Student: What surface does this nanobody cover on its target, the bacterial Stage 0 sporulation protein A homolog?

The target sequence is: MIRIVVVEDEILVKKGLILTTDWQKYGCEVVGEASNGLEGVQLIDRVKPDIVITDIRMPGLDGIKMIESLKENGVSPEFIIITGYGEFEYARKALKLGVRDFLVKPIDDDDLDNALTNTCQAVLDKQRIEKIRDKLDNIGESRVMLFKEYIVDQVSEDDYVGRAVKYISLNYSMDITVKTVADNLFISESYLSRLFKLKVGQTFGDYLTYYRIKKACEYLREPDGKIYEIAEKIGYRDQRYFSLIFKKLVGVTPKEFRDKLNSRL

The starting nanobody is: DVQLQESGGGLVQAGGSLRLSCAASGSISDMNIIGWWRQAPGKEREFVARILNARTIKLADSVKGRFTISIDSAENTLALQMNRLKPEDTAVYYCFAIGDDVYWGQGTQVTVSS

Computed backbone of the complex, before any changes:
């Protein structure tokens, strides 16, 4: 539920907004109101709302100074400014402070609907991005990012594990199993499985899965290409299954992973 | 100083209709905002409909197409015509007006049986 505070000294404007808006339509609730900028600062700092709807011109601390004070204290809700006719200088100052939208008195129902719809969407987008950033900040602890490729520079004919790892590196995009590799090496499936786990420290299936997902991360560094194309390139025929495994091992979806890389660059 | 009095509530079966009226002590056409709220038992008050400056109508999405709000200038009353009533419309309905202050009526009970 998106939390809203309204700061306005005029009863008609304040109560008209609070009492005659269908807040549930936007997934919002009004959690407080204030009649001046000083009361507003104290309330907003205590309540930590997602959206503040405030008049610019108020007795005492005006809306511009209220916004400035809150930013200095690290409180950064989305702001919707209510402004009177001809208050363009204040509107320009508010734009420099990064307010989301403006409403000119008398507040038009369609303008309010647009402002709330767009601002609520901005709040939800911000929350989603912050959640993704928290997950991506922890991604270095993921098993996929700690995964070490078993490196073999020269492979002798009797190094079955080295040959198996080489086979995986060349064929991971195809439908391969421990049986597939064992048949190619002319050894039993059970022998290869035991030897692989002993020397690599992982099962064949786990190694292949981690290898594929690590390769997917490399392909996702490129800004273009469809997720389903990447899934196919690394050996998954089902994009939904690929995305599920990727999220399980990396902590975020393939789309979220790429979005983080592109938005920070 | 404005006094508001609701009437027209009652018991009705689902799919039925009711017409609520709100009488005001002053001229209803002079009120900046006049409208209806409702409160179901154990729930927060909910906006239903209002008229701004005797002209501009706003309805909550939950009642659009079913409820109509109007002013009868000759009778000096605010009306709420409620059609195709549902059990979830069961509530106390309050008339309100906003100007220099917020004025509320006493409320009228609407009960919609299934």
């Amino acid at each position: 539920m998106i939390r809203i505070v309204v700061v306005e000294d005029e009863i008609l404007v304040k109560k008209g907004l609070i009492l005659t808006t269908d807040w549930q339509k936007y997934g919002c609730e009004v959690v407080g109101e204030a009649s001046n900028g000083l009361e507003g600062v104290q309330l907003i700092d205590r309540v930590k709302p997602d959206i503040v709807i405030t008049d610019i011109r108020m007795p005492g601390l005006d809306g511009i100074k209220m916004i400035e004070s809150l930013k200095e204290n690290g409180v950064s809700p989305e702001f919707i400014i209510i402004t009177g006719y001809g208050e363009f200088e204040y509107a320009r100052k508010a734009l420099k402070l990064g307010v989301r939208d403006f409403l000119v008195k008398p507040i038009d129902d369609d303008d309010l609907d647009n402002a709330l719809t767009n601002t609520c969407q901005a709040v939800l987008d911000k929350q989603r991005i912050e959640k993704i950033r928290d997950k991506l900040d922890n991604i270095g602890e993921s098993r996929v990012m700690l995964f070490k490729e078993y490196i073999v520079d020269q492979v002798s004919e009797d190094d079955y594990v080295g040959r198996a790892v080489k086979y995986i590196s060349l064929n991971y995009s195809m439908d391969i199993t421990v049986k597939t590799v064992a048949d190619n090496l002319f050894i039993s499936e059970s022998y290869l499985s035991r030897l692989f786990k002993l020397k690599v420290g992982q099962t064949f299936g786990d190694y292949l899965t981690y290898y594929r997902i690590k390769k997917a991360c490399e392909y996702l560094r490129e800004p273009d290409g469809k997720i389903y194309e990447i899934a196919e390139k690394i050996g998954y025929r089902d994009q939904r299954y690929f995305s599920l495994i990727f999220k399980k091992l990396v902590g975020v979806t393939p789309k979220e992973f790429r979005d983080k890389l592109n938005s920070r660059l | 100083d404005v006094q508001l009095q609701e009437s027209g509530g009652g018991l009705v079966q689902a799919g039925g209709s009711l017409r609520l009226s709100c009488a005001a002590s002053g001229s209803i056409s002079d009120m900046n905002i006049i409208g209806w709220w409702r409160q179901a038992p154990g729930k927060e008050r909910e906006f239903v409909a209002r008229i701004l400056n005797a002209r501009t109508i706003k309805l909550a999405d939950s009642v659009k197409g079913r409820f109509t709000i109007s002013i009868d200038s000759a009778e000096n009353t605010l009306a709420l015509q409620m059609n195709r009533l549902k059990p979830e419309d069961t509530a106390v309905y309050y008339c309100f007006a906003i100007g220099d202050d917020v004025y509320w009526g006493q409320g009228t009970q609407v009960t919609v049986s299934s």

Tutor: It covers a mostly helical patch, where the target's Leu12, Lys15, Leu19 and Thr20 are bordered by Asp22, Lys25 and Asp109. Numbering is sequential along each chain, with no antibody scheme. All structures and outcomes here are computed, and no experiment supports them.

Student: The first round changes the nanobody's arginine 50 to threonine and aspartate 100 to leucine. What happens?

Tutor: Arg50 in CDR2 rests against target Thr20 and forms a salt bridge with Asp109, while Asp100 in CDR3 grazes target Ile11. The predicted effect is strongly negative, and no reliable pose emerges. Losing the salt bridge is a plausible cause, though neither substitution is isolated.

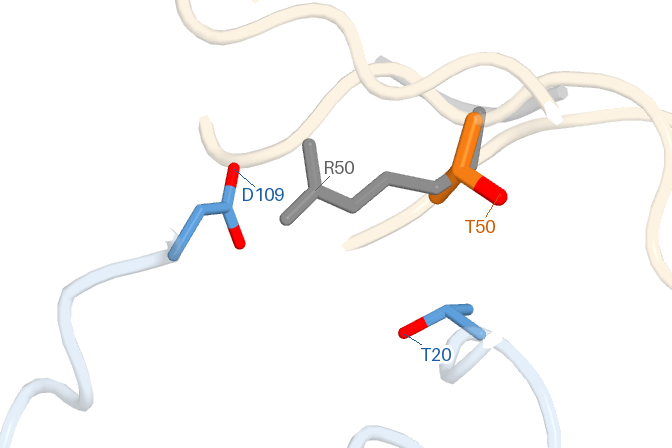
Arginine 50 to threonine is overlaid on the earlier pose, with the old side chain gray, the new one orange, and target Thr20 and Asp109 blue. In every panel, a dashed line is a polar contact in that particular model; the text goes by what most predictions agree on, which may be fewer bonds.

Student: What about phenylalanine 96 to threonine?

Tutor: Phe96 in CDR3 lies against target Thr20. The modelled interaction gets much weaker. The nanobody has no dependable placement, perhaps because a small polar side chain cannot fill the ring's space.

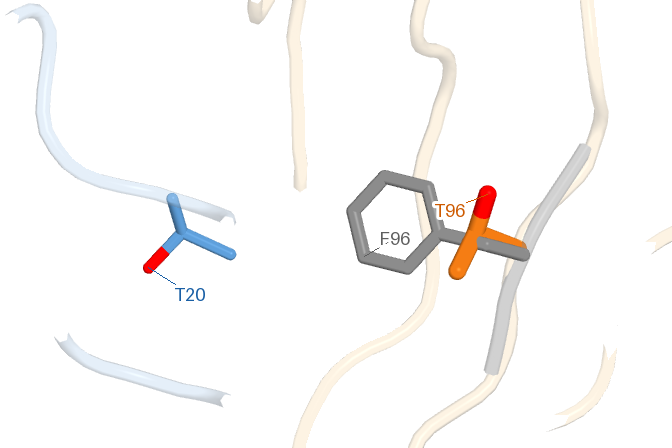
Phenylalanine 96 to threonine is overlaid on the earlier pose beside target Thr20.

Student: And isoleucine 98 to phenylalanine with glycine 99 to valine?

Tutor: Both are in CDR3. Ile98 contacts target Leu12, Lys15 and Leu19, and Gly99 brushes target Ile11 and Leu12. The pair is predicted to diminish binding greatly, leaving the pose uncertain. Either larger residue might crowd the helix.

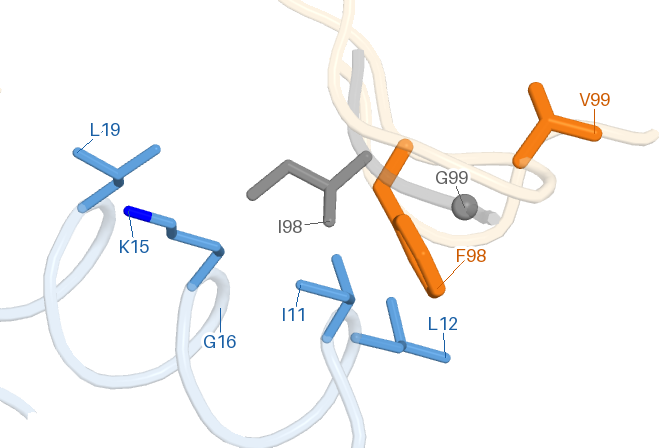
Isoleucine 98 to phenylalanine and glycine 99 to valine are overlaid on the earlier pose near target Leu12, Lys15 and Leu19.

Student: How do isoleucine 57 to arginine and aspartate 100 to tryptophan fare?

Tutor: Ile57 in CDR2 just reaches target Asp109, as Asp100 does target Ile11. Predicted binding is essentially unchanged, so the starting sequence remains the working design. Both contacts stay marginal, suggesting that neither side chain finds a useful partner.

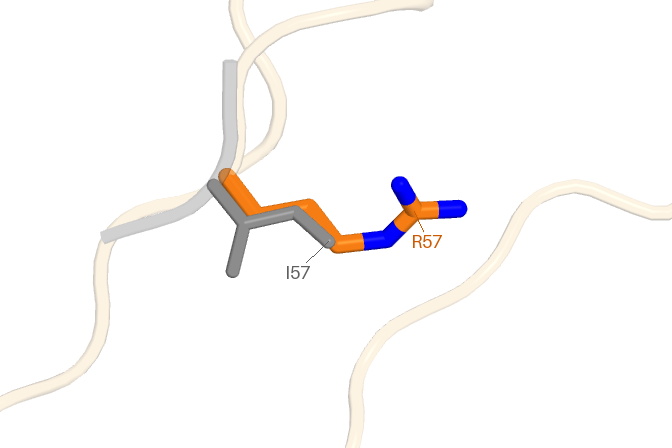
Isoleucine 57 to arginine is shown with no target residue close enough to draw.

Student: Suppose we change serine 29 to aspartate, methionine 31 to phenylalanine, asparagine 32 to leucine and aspartate 100 to serine?

Tutor: In CDR1, Ser29 and Met31 have no lasting target contact, but Asn32 leans on target Leu12. Asp100 skims target Ile11. The predicted effect is sharply negative, with no trustworthy pose. Replacing Asn32 may matter, but the substitutions cannot be separated.

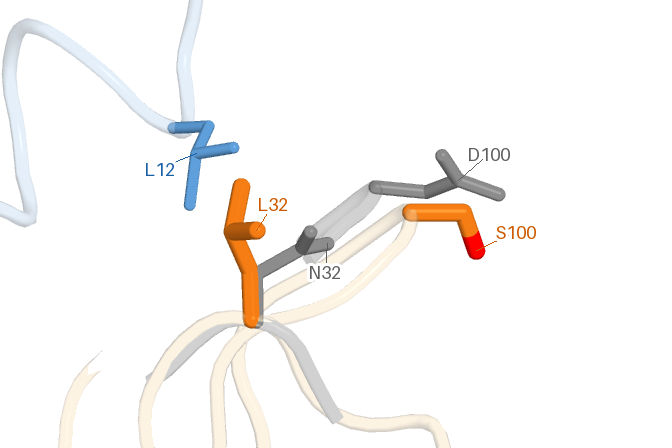
Aspartate 100 to serine and asparagine 32 to leucine are overlaid on the earlier pose with target Leu12.

Student: What comes of isoleucine 98 to leucine with aspartate 100 to asparagine?

Tutor: Ile98 sits among target Leu12, Lys15 and Leu19, with Asp100 at the fringe by target Ile11. The modelled interaction becomes far weaker, and the pose is unresolved. Since position 100 tolerates tryptophan, suspicion falls on position 98, where leucine is similarly hydrophobic but branches differently.

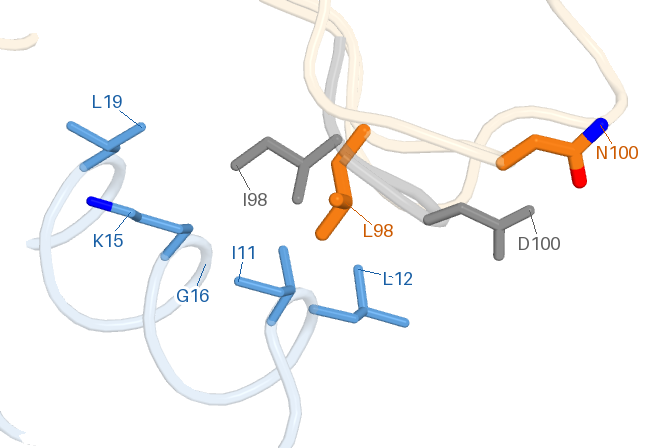
Isoleucine 98 to leucine and aspartate 100 to asparagine are overlaid on the earlier pose near target Ile11, Leu12, Lys15 and Leu19.

Student: What about alanine 54 to asparagine?

Tutor: Ala54 in CDR2 has no stable contact with the target. This substitution is predicted to boost binding, and it enters the working design. Asn54 makes no stable contact either, while framework Glu44 now lies near the like-charged target Glu29. These contacts do not explain the gain.

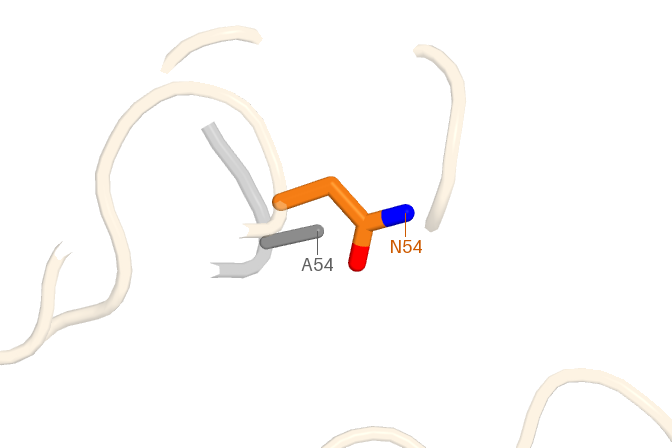
Alanine 54 to asparagine is shown with no target residue in drawing range.

Student: And asparagine 53 to aspartate with aspartate 100 to glutamate?

Tutor: Asn53 in CDR2 has no regular target partner, and Asp100 grazes target Ile11. The predicted effect is neutral, so neither is kept. Asp53 and Glu100 repeat that contact pattern, which probably explains the similar result.

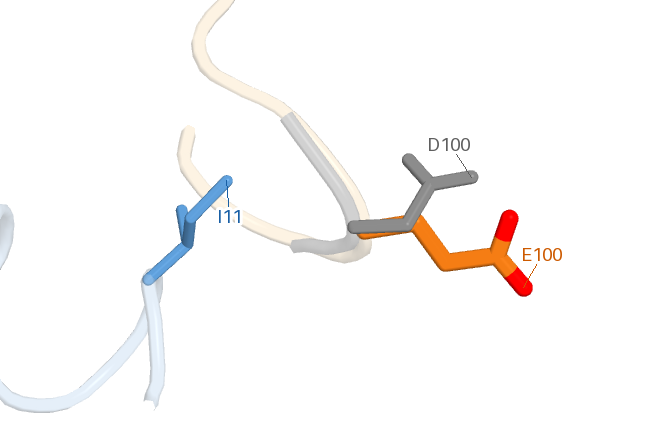
Aspartate 100 to glutamate appears beside target Ile11.

Student: What follows from isoleucine 98 to threonine and valine 102 to leucine?

Tutor: These CDR3 residues share target Lys15 and Leu19, and Ile98 also meets target Leu12. Binding is predicted to diminish steeply, with no credible pose. Threonine branches like isoleucine but is smaller and polar, and leucine is bulkier than valine, so either could spoil a snug hydrophobic fit.

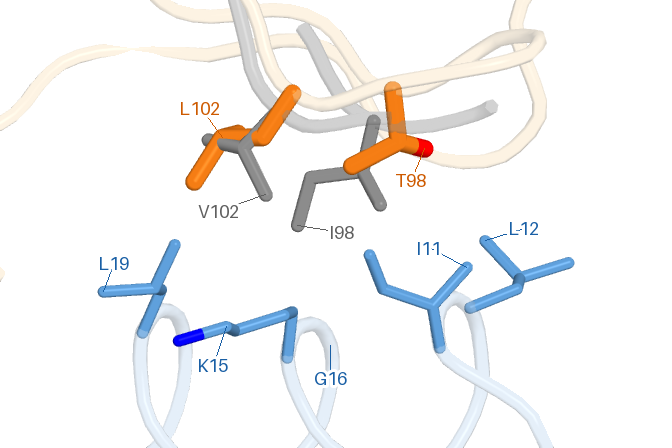
Valine 102 to leucine and isoleucine 98 to threonine are overlaid on the earlier pose near target Leu12, Lys15 and Leu19.

Student: How about isoleucine 57 to arginine with lysine 58 to isoleucine?

Tutor: In the working design, Ile57 makes no consistent target contact, while its CDR2 neighbour Lys58 hydrogen-bonds to the backbone of target Thr20. The modelled interaction gets much weaker, and its geometry is uncertain. Arg57 is tolerated in round four, so the likelier cause is Ile58, whose side chain cannot donate that bond.

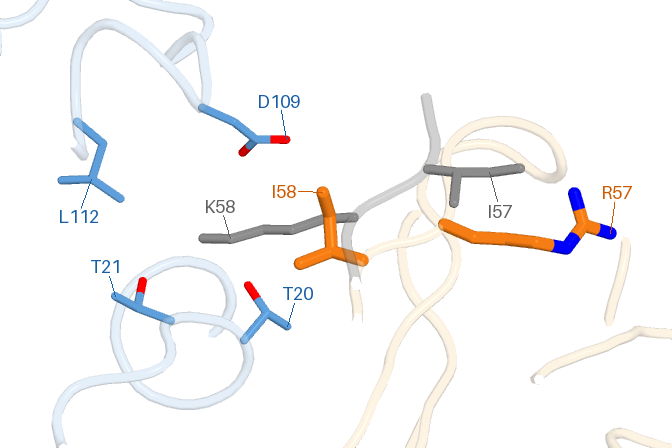
Lysine 58 to isoleucine and isoleucine 57 to arginine appear with target Thr20, Thr21, Asp109 and Leu112.

Student: And phenylalanine 96 to leucine with valine 102 to isoleucine?

Tutor: Phe96 covers target Thr20, and Val102 meets target Lys15 and Leu19. Here the predicted effect is heavily negative, without a reliable pose. Both substitutions preserve hydrophobicity, which suggests that shape matters at one or both positions.

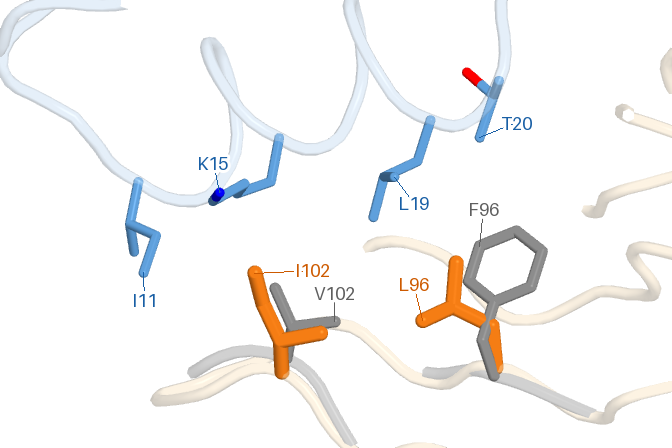
Valine 102 to isoleucine and phenylalanine 96 to leucine are overlaid on the earlier pose near target Lys15, Leu19 and Thr20.

Student: What do methionine 31 to leucine and glycine 99 to threonine do?

Tutor: Met31 has no lasting target contact, and Gly99 lightly touches target Ile11 and Leu12. The modelled interaction gets stronger, so both join the working design. The contacts are unchanged and leave the gain unexplained. Position 99 evidently accepts a branched side chain, which points toward Phe98 as the trouble in round three.

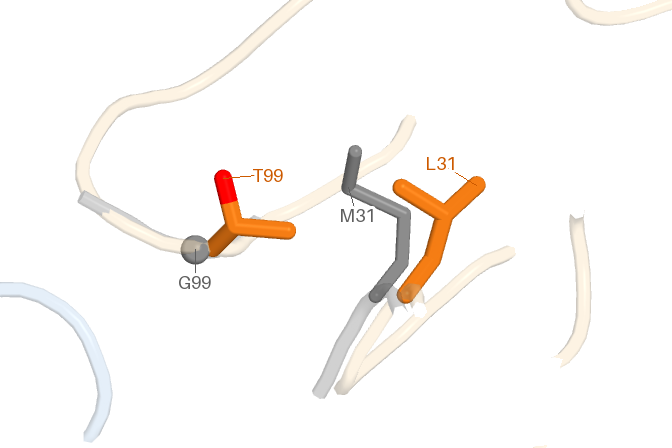
Glycine 99 to threonine and methionine 31 to leucine are shown with no target residue near enough to draw.

Student: What about isoleucine 33 to glutamine with aspartate 100 to lysine?

Tutor: Ile33 in CDR1 presses against target Leu12, and Asp100 skims target Ile11. This round is predicted to diminish binding greatly. Gln33 only brushes target Leu12, Gly16 and Thr20, and Lys100 stays marginal. The pose shifts, and framework Phe47 and Asp61 lose their contacts with target Asp22, including a backbone hydrogen bond. Polar glutamine probably suits the leucine poorly, although Lys100 may contribute.

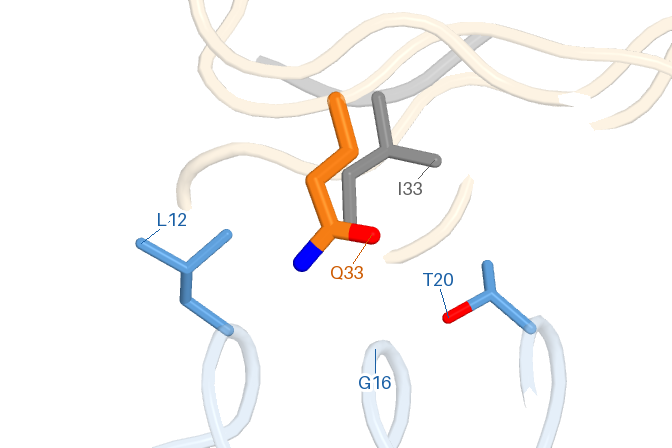
Isoleucine 33 to glutamine appears with target Leu12, Gly16 and Thr20.

Student: Suppose we change leucine 52 to methionine, asparagine 53 to aspartate, arginine 55 to glycine and threonine 56 to asparagine?

Tutor: Of these CDR2 residues, only Thr56 reaches the target, faintly, at Asp109. The predicted effect is positive, and the working design takes all four. None of the new residues holds a target contact. A change in loop shape is conceivable, but no single substitution can be credited.

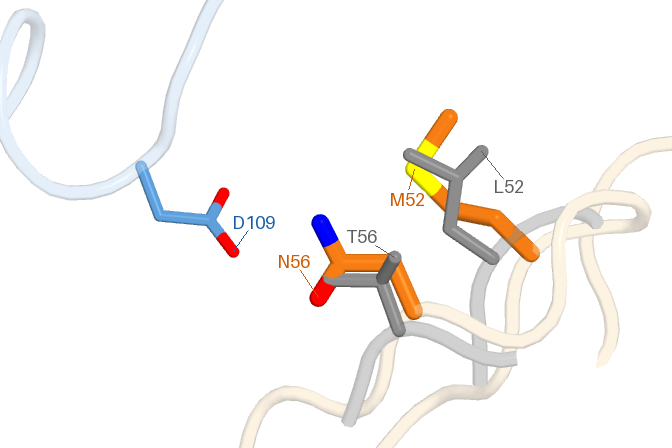
Threonine 56 to asparagine and leucine 52 to methionine appear with target Asp109.

Student: And lysine 58 to histidine?

Tutor: Lys58 donates a hydrogen bond to the backbone of target Thr20. The modelled interaction gets weaker, so lysine stays. His58 rests against target Asp109 without that bond, perhaps because it is too short. Together with the isoleucine result, this suggests that the position needs a long donor.

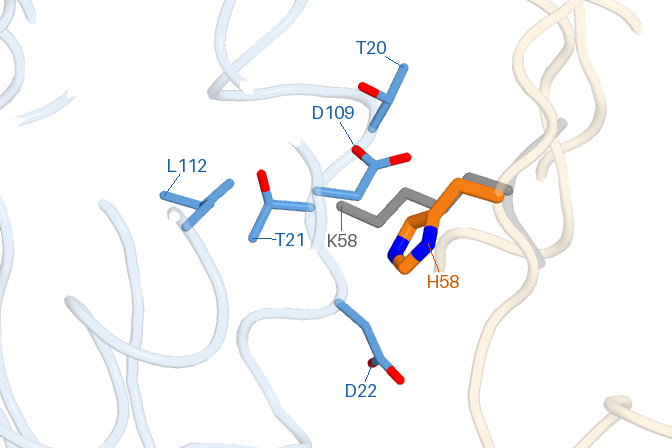
Lysine 58 to histidine appears with target Thr20, Thr21, Asp22, Asp109 and Leu112.

Student: Which design is best overall?

Tutor: The one carrying Leu31, Met52, Asp53, Asn54, Gly55, Asn56 and Thr99. Its modelled interaction is far stronger than at the start, though confidence in the interface is only moderate.

Its sequence is: DVQLQESGGGLVQAGGSLRLSCAASGSISDLNIIGWWRQAPGKEREFVARIMDNGNIKLADSVKGRFTISIDSAENTLALQMNRLKPEDTAVYYCFAITDDVYWGQGTQVTVSS

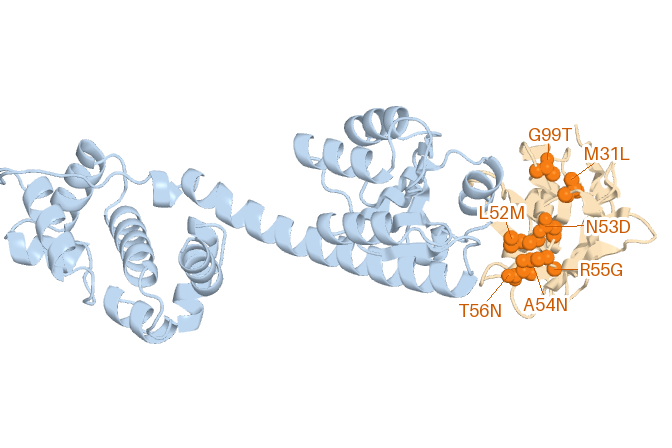
The final complex shows the target in pale blue and the nanobody in pale orange, with side chains that differ from the start as orange spheres.

Student: What does this target want from a binder?

Tutor: The predictions favor closely fitting hydrophobic side chains over the target's Leu12, Lys15, Leu19 and Thr20: the nanobody's aromatic Phe96 and branched Ile33, Ile98 and Val102, although only Phe96 is changed alone. They also favor long, positively charged residues in CDR2, with Arg50 pairing with target Asp109 and Lys58 reaching the backbone of target Thr20.

The nanobody's Asn32 adds contact with target Leu12. Its framework contributes through residues that no round varies: Trp37 and Trp104 on target Leu19, Phe47 on target Thr20, and Asp61 by target Asp22 and Lys25, now forming a salt bridge with that lysine.

The predicted gains come from loop positions with little or no target contact, so those are the places to explore. In the core, the predictions favor avoiding polar replacements for hydrophobic residues, changes in size or branching, and the loss of either long basic side chain.